Side-chain requirements of a nanobody directed at Pseudomonas immunity protein 10

The starting design was a nanobody of 118 residues that lay across the β-strands and adjoining loops of immunity protein 10 from Pseudomonas, using all three CDRs and part of its framework. Every structure and outcome described here was computed, and no binding was measured. Residues are numbered sequentially along each chain, without an antibody numbering scheme.

Target sequence, possibly a single domain of the protein: MDNKFTAICFNSSREEDALIVGFADSHDEPSEFIILQRSDEIDDQDEDLGQDTYYVEVGSPGVAGYGGLKKVEIFVDKVVFSFVEAYGWVQSLNSVQVNISSSVVESEEIFLALNDVFMGEVTLLRY

Starting nanobody sequence: QVQLVESGGGLVRPGGSLRLSCAASGSTSILSLMGWYRQAPGKQRELVARILVSGRTGYADSVKGRFTISRDNAKNAVYLQMNSLKPEDTAVYYCNAVTWLPGLRFYWGQGTQVTVSS

Structure prediction before any mutation:
């Protein structure tokens, strides 16, 4: 399943114990969104188990879990999240394409925010 | 400043039921996303169920068919009906709200313990 939506908002914020990055199709009543988090409660400084420590929530089909991204591709006007096939919580979701205008957020800002969430665990490409 | 208060946790035997409630205070606006997370000992906090202002819901696979989330938009309240409880549902359950305006913020309750044990 390939999901696609147009985001009109982007946010990157540090809330107490987590870094949170989000894309949504509405400011006040989002129906499509993708949210990524990295929690400070995870000891990512000492983690050598090869486990992904970032968390992903996808509004459609309404799934969430740790890890599961194969790569993320950042373009001027869109971001494409590609998932690992048959990864646990991901199941049949193959990709989420977020169309987002550079007037909402510049691609460099998206890159920096996602880089901080992923900490090198996900192939992150800019075009 | 939004505050979330959970209630309804407790000790229950396998196969039993509990209903969790969460009320928001300190906000005059309807909260966009509300939901329930849980955290078992030694594990990361995970999403259990999410509900949008529209009433659309999403569930973790492990609880589908057993748990039902609902909300009362006028009260900024969210509920979790938990049926057919299993020992693996044992966790602290946290009410969660997410706002996108003026910026992306997560709000958390203090948590309510759910223990499913013989």
């Amino acid at each position: 399943m390939d999901n696609k939506f147009t985001a009109i908002c982007f946010n990157s914020s540090r809330e107490e114990d987590a870094l949170i990055v989000g894309f949504a199709d509405s400011h006040d009543e989002p129906s499509e969104f993708i949210i990524l988090q990295r929690s400070d409660e995870i000891d990512d400084q000492d983690e050598d188990l090869g486990q992904d420590t970032y968390y992903v929530e996808v509004g459609s089909p309404g799934v969430a879990g740790y890890g599961g991204l194969k790569k993320v591709e950042i373009f001027v006007d869109k971001v494409v999240f590609s998932f690992v096939e048959a990864y646990g919580w991901v199941q049949s979701l193959n990709s989420v394409q977020v169309n987002i205008s550079s007037s909402v957020v510049e691609s460099e800002e998206i890159f920096l925010a996602l880089n901080d969430v992923f900490m090198g665990e996900v192939t992150l490409l800019r075009y | 400043q939004v505050q979330l208060v959970e209630s309804g946790g407790g000790l229950v035997r396998p196969g039993g039921s509990l209903r969790l409630s969460c009320a928001a205070s300190g906000s005059t606006s309807i909260l966009s996303l509300m939901g329930w997370y849980r955290q078992a000992p030694g594990k990361q906090r995970e999403l259990v169920a999410r509900i949008l202002v529209s009433g659309r819901t999403g569930y973790a696979d492990s609880v589908k068919g057993r748990f039902t989330i609902s909300r009362d938009n006028a009260k900024n309240a969210v509920y979790l009906q938990m049926n057919s409880l299993k020992p693996e549902d044992t966790a602290v359950y946290y009410c969660n709200a997410v706002t996108w305006l003026p910026g992306l913020r997560f709000y958390w309750g203090q948590g309510t313990q759910v223990t499913v044990s013989s």

From CDR3, Trp100, Leu104 and Phe106 covered a largely nonpolar patch that included target Ile20, Gly22 and Ile35, while Arg105 paired with target Glu15. Leu33 of CDR1 and Leu52 of CDR2 met target Phe33, and the CDR2 arginines Arg50 and Arg56 formed salt bridges with target Glu57 and Glu32, respectively. The framework reached target Tyr55, Ala64 and Tyr66. Each trial made one swap in the nanobody and was judged against the baseline, the best design up to that point.

The first trial, Phe106Tyr, altered a CDR3 ring that rested against target Ile20, Ile35 and Gln37. The swap was predicted to be beneficial, and the variant became the baseline. Tyr106 gave up Ile20 but kept Ile35 and Gln37, and it gained a hydrogen bond to target Glu57. Elsewhere, binder Leu104 reached target Ile35, and binder Arg45 lost a backbone hydrogen bond to target Tyr66. The gain probably came from adding a hydroxyl within reach of a carboxylate while preserving the aromatic ring.

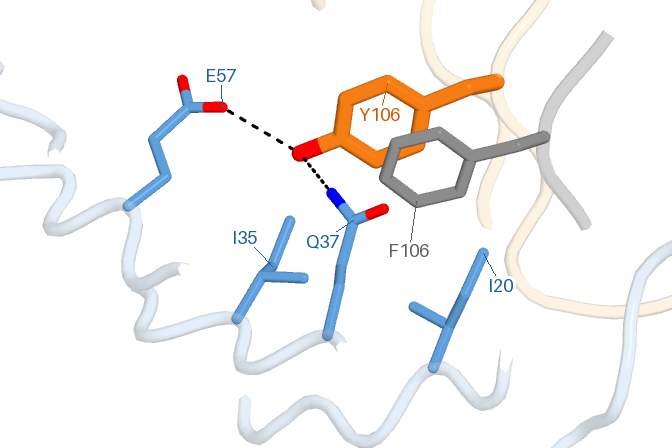
Phe106Tyr beside target Ile20, Ile35, Gln37 and Glu57, with the old side chain gray, the new one orange and target residues blue, as in all close-ups. Dashes in these pictures mark polar contacts in a single prediction; only those that persist from model to model count as bonds in the text.

Arg50Ile replaced the CDR2 arginine that formed a salt bridge with target Glu57. This was expected to reduce affinity sharply, and Arg50 was retained. The variant could not be placed on the target with confidence. Isoleucine has neither the charge nor the reach of arginine, so the swap plausibly left an acidic group in the interface without its counter-charge.

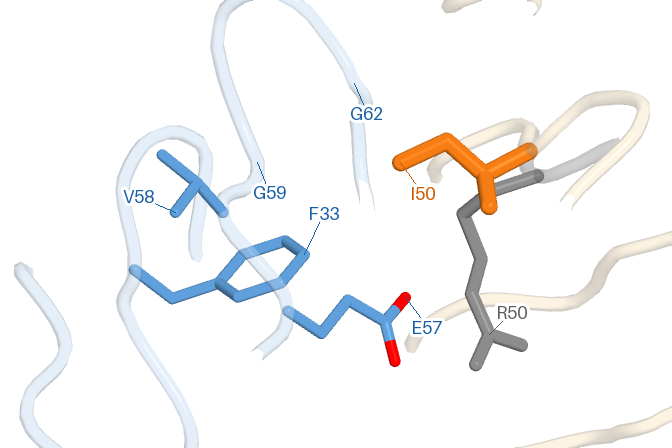
Arg50Ile with target Phe33, Glu57, Val58, Gly59 and Gly62.

Further along CDR2, Thr57Tyr enlarged a residue that had no consistent contact with the target. The predicted effect was neutral, leaving the baseline unchanged. The tyrosine found no stable partner either, although binder Leu104 picked up target Val21 and binder Arg56 lost its hydrogen bond to the backbone of target Gly59. The position apparently lay too far from the target for a larger ring to matter.

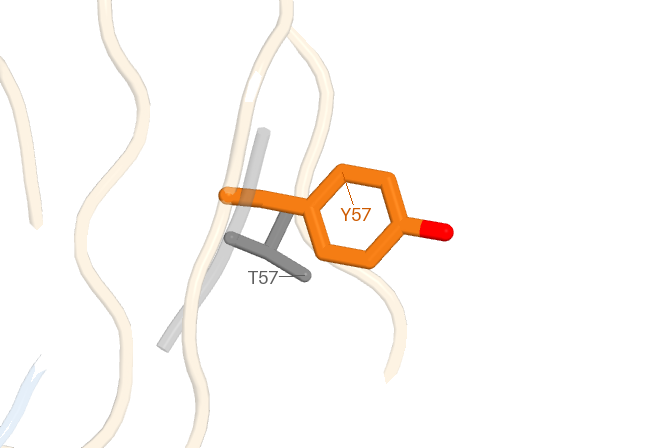
Thr57Tyr, with no target residue near enough to be drawn.

In CDR1, Leu33Tyr exchanged the leucine that leaned on target Phe33 for an aromatic residue. The swap was predicted to be strongly deleterious and was discarded. No reliable binding mode emerged. Although two rings can pack favorably, tyrosine is longer, more rigid and more polar than leucine, and it may not have fitted the space beside Phe33.

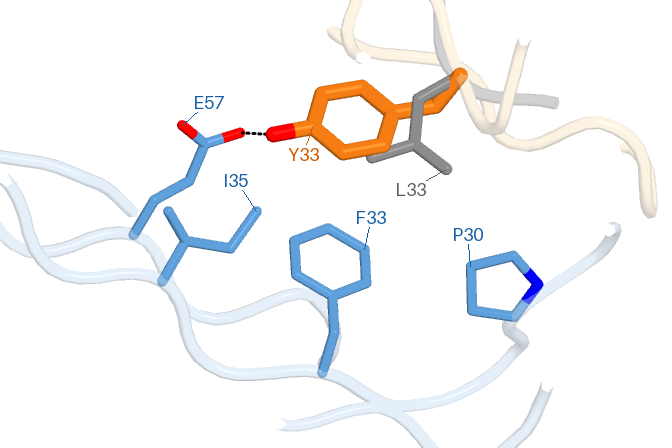
Leu33Tyr with target Pro30, Phe33, Ile35 and Glu57.

Tyr106Asn returned to the CDR3 residue that now contacted target Ile35 and Gln37 and hydrogen-bonded to target Glu57. A large loss of affinity was expected, so the tyrosine stayed. The modelled complex was too uncertain for contacts to be assigned. Asparagine can donate hydrogen bonds, but it is probably too short to reach Glu57 and lacks the broad face that phenylalanine and tyrosine both laid against Ile35.

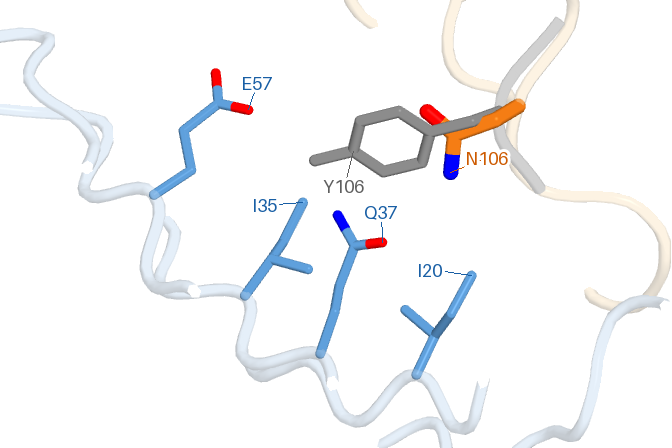
Tyr106Asn, superimposed on the earlier design's pose, with target Ile20, Ile35, Gln37 and Glu57.

The next trial, Leu52Tyr, concerned a CDR2 leucine that, in the current baseline, sat against target Ser31. It was predicted to be deleterious and was not adopted. Tyr52 touched target Pro30, Ser31 and Phe33 and hydrogen-bonded to the backbone of target Gly59, while binder Gln39 gained a hydrogen bond to target Gln51. However, binder Arg56 lost both its salt bridge with target Glu32 and its own bond to Gly59. The tyrosine seems to have displaced its neighbor, making new contacts at the expense of more valuable ones.

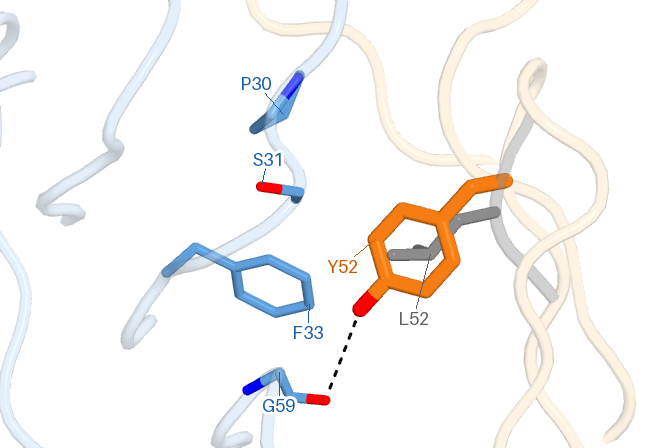
Leu52Tyr with target Pro30, Ser31, Phe33 and Gly59.

Leu33Asp placed a short acidic side chain where the CDR1 leucine met target Phe33. The variant was expected to have greatly reduced affinity, and Leu33 remained. It adopted no dependable pose. A carboxylate is a poor partner for a phenyl ring and may also have been repelled by this acidic target. Taken with the tyrosine result, this suggested that the site needed both nonpolar character and moderate size.

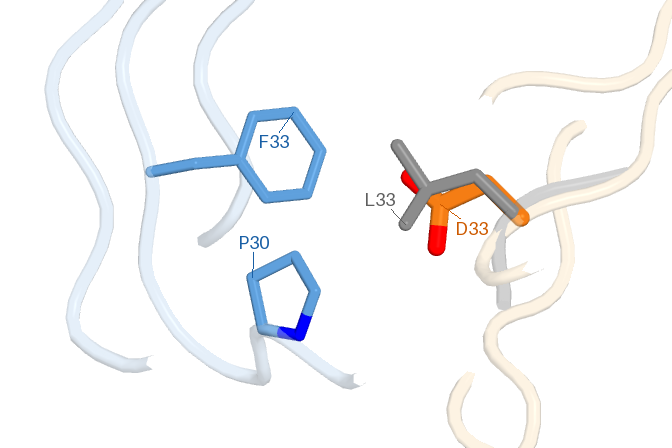
Leu33Asp, overlaid on the earlier design's pose, with target Pro30 and Phe33.

At the end of CDR2, Tyr59Trp enlarged a ring that only grazed target Gly62 and Gln91. This swap was predicted to be neutral and was not carried forward. Tryptophan brushed the same residues and also target Val63, without engaging any of them closely. At the rim of the interface, the extra aromatic surface presumably had little to bury itself against.

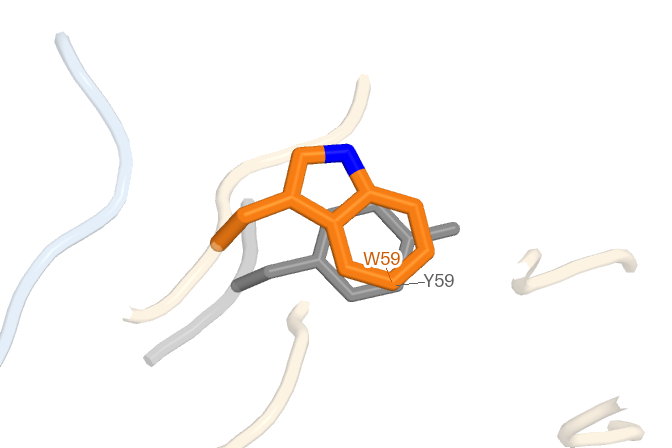
Tyr59Trp, for which no target residue lies close enough to be shown.

Leu104Met changed a CDR3 residue that nestled against target Asn11, Ile20 and Ile35 and made a backbone hydrogen bond to target Ser13. It was expected to reduce affinity, and the baseline stood. Methionine preserved all these interactions and extended to target Val21 and Gly22, so the contacts did not explain the decline. One possibility is that a flexible, unbranched chain filled the site less snugly than leucine.

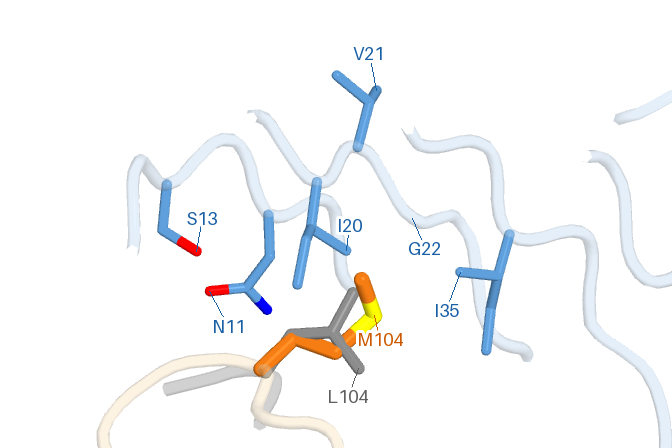
Leu104Met with target Asn11, Ser13, Ile20, Val21, Gly22 and Ile35.

Gly103Ala added a methyl group to the adjacent CDR3 position, which had only glancing contact with target Asn11. The swap was predicted to be beneficial and joined Tyr106 in the baseline. Ala103 lightly touched target Asn11, Ser13 and Glu15, while binder Leu104 gained target Val21 and binder Gln44 gained target Leu49. Since the direct contacts remained marginal, a plausible explanation is that replacing a flexible glycine steadied the loop carrying Leu104.

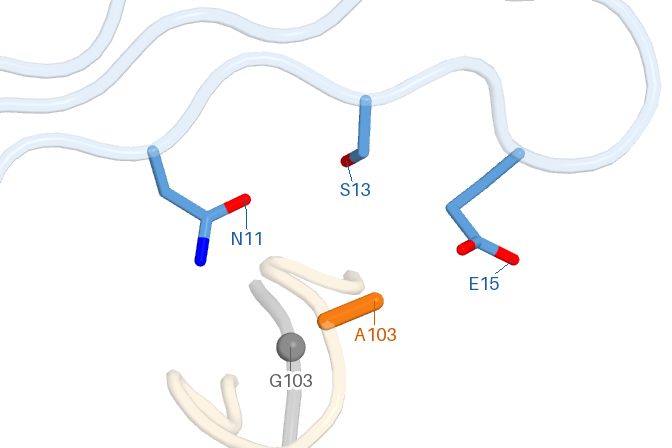
Gly103Ala with target Asn11, Ser13 and Glu15.

Gly58Ser gave a small polar side chain to a CDR2 residue that skimmed target Pro61 and Gly62. This was expected to enhance affinity, and Ser58 entered the baseline alongside Ala103 and Tyr106. Serine made the same faint contacts as glycine, so the interface offered no direct explanation. Reduced backbone freedom in CDR2 may have contributed.

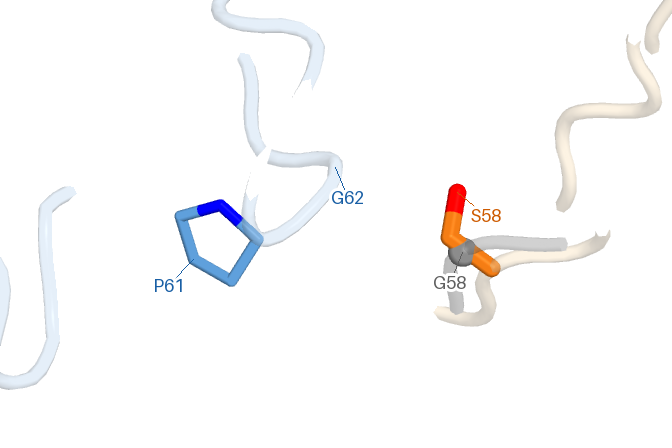
Gly58Ser with target Pro61 and Gly62.

With Leu104Ser, a small polar residue took the place of the leucine that contacted target Asn11, Ile20 and Ile35 and bonded through the backbone to target Ser13. The predicted effect was severely deleterious, and the swap was rejected. The variant had no well-defined position on the target. Serine could in principle keep the backbone bond, but would leave the isoleucines uncovered. The order of leucine, then methionine, then serine suggested that nonpolar bulk mattered most here, with shape refining the fit.

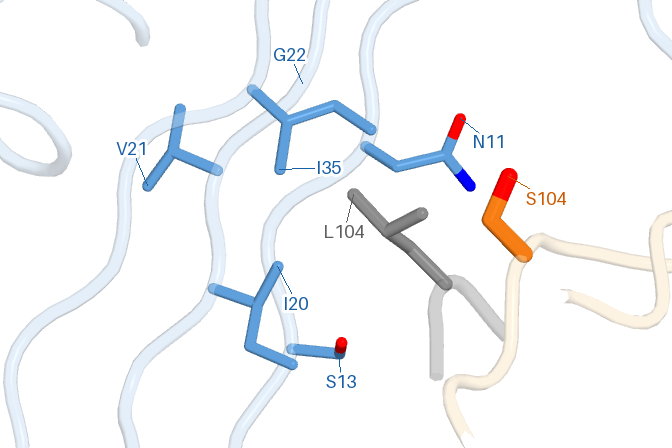
Leu104Ser, placed on the earlier design's pose, with target Asn11, Ser13, Ile20, Val21, Gly22 and Ile35.

Trp100His substituted a smaller ring for the CDR3 indole that spanned target Cys9, Asn11, Gly22, Phe23, Ala24 and Ile35. Affinity was expected to fall steeply, so Trp100 was kept. No trustworthy complex was obtained. The absence of a side chain at Gly22 and the small one at Ala24 probably left a shallow hollow that suited a broad, flat ring, and which the smaller, more polar histidine could not fill.

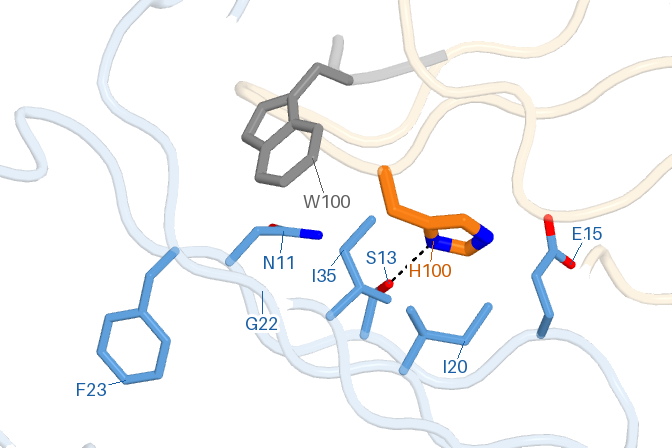
Trp100His with target Asn11, Ser13, Glu15, Ile20, Gly22, Phe23 and Ile35.

Ala103Asn revisited the CDR3 alanine, which by then made only slight contact with target Ser13 and Glu15. The swap was predicted to be neutral, and alanine was retained. Asn103 just reached target Asn11 and Ser13 and formed no hydrogen bond with them. Its parity with alanine was consistent with a position where having a side chain mattered more than its chemistry.

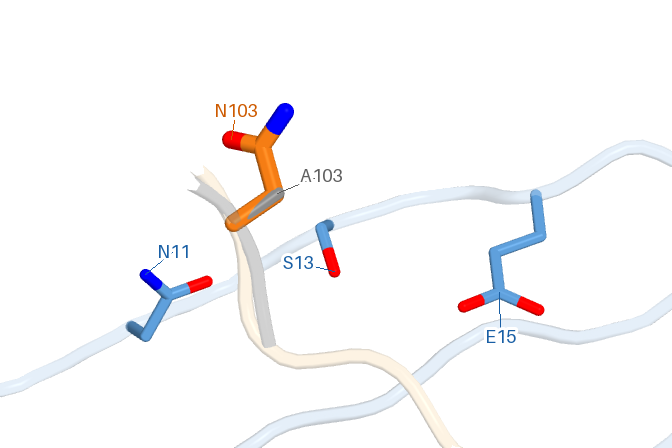
Ala103Asn with target Asn11, Ser13 and Glu15.

Leu101Lys introduced a positive charge at the CDR3 residue that lay against target His27. It was expected to leave affinity essentially unchanged and was not taken up. Lysine maintained the His27 contact and added a salt bridge to target Asp28. An ion pair on an exposed loop competes with water, which may explain why this one brought no net gain.

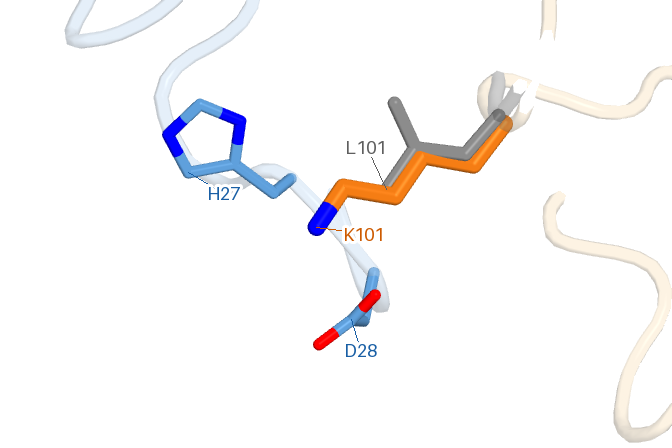
Leu101Lys with target His27 and Asp28.

The best design overall combined Gly58Ser, Gly103Ala and Phe106Tyr. It had a confidently modelled interface and was predicted to bind far better than the starting nanobody.

Final nanobody sequence: QVQLVESGGGLVRPGGSLRLSCAASGSTSILSLMGWYRQAPGKQRELVARILVSGRTSYADSVKGRFTISRDNAKNAVYLQMNSLKPEDTAVYYCNAVTWLPALRYYWGQGTQVTVSS

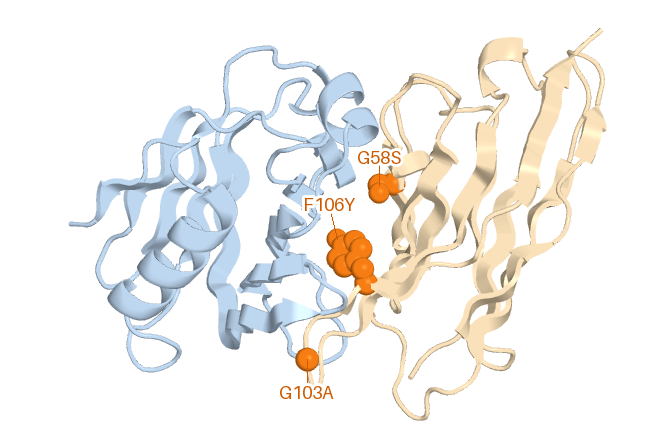
The whole final complex, with the target pale blue, the binder pale orange and the side chains that differ from the start as orange spheres.

Against this target, the predictions favored a nonpolar center flanked by partners for acidic residues. CDR3 did best with a broad tryptophan at position 100 over target Gly22 and Ala24, a branched leucine at 104 against target Ile20 and Ile35, and a tyrosine at 106 that both covered Ile35 and reached target Glu57. The binder also needed a compact nonpolar residue at 33 beside target Phe33, and a long cationic one, Arg50, opposite Glu57. Binder Arg56 appeared to contribute through target Glu32, although it was never swapped itself. Small side chains were preferred to glycine at binder positions 58 and 103, whereas larger rings at 57 and 59 and a positive charge at 101 made little difference. The changes the predictions disfavored were smaller polar residues at binder positions 100, 104 and 106, methionine at 104, loss of Arg50, bulk or negative charge at 33, and a ring at 52 that disturbed Arg56.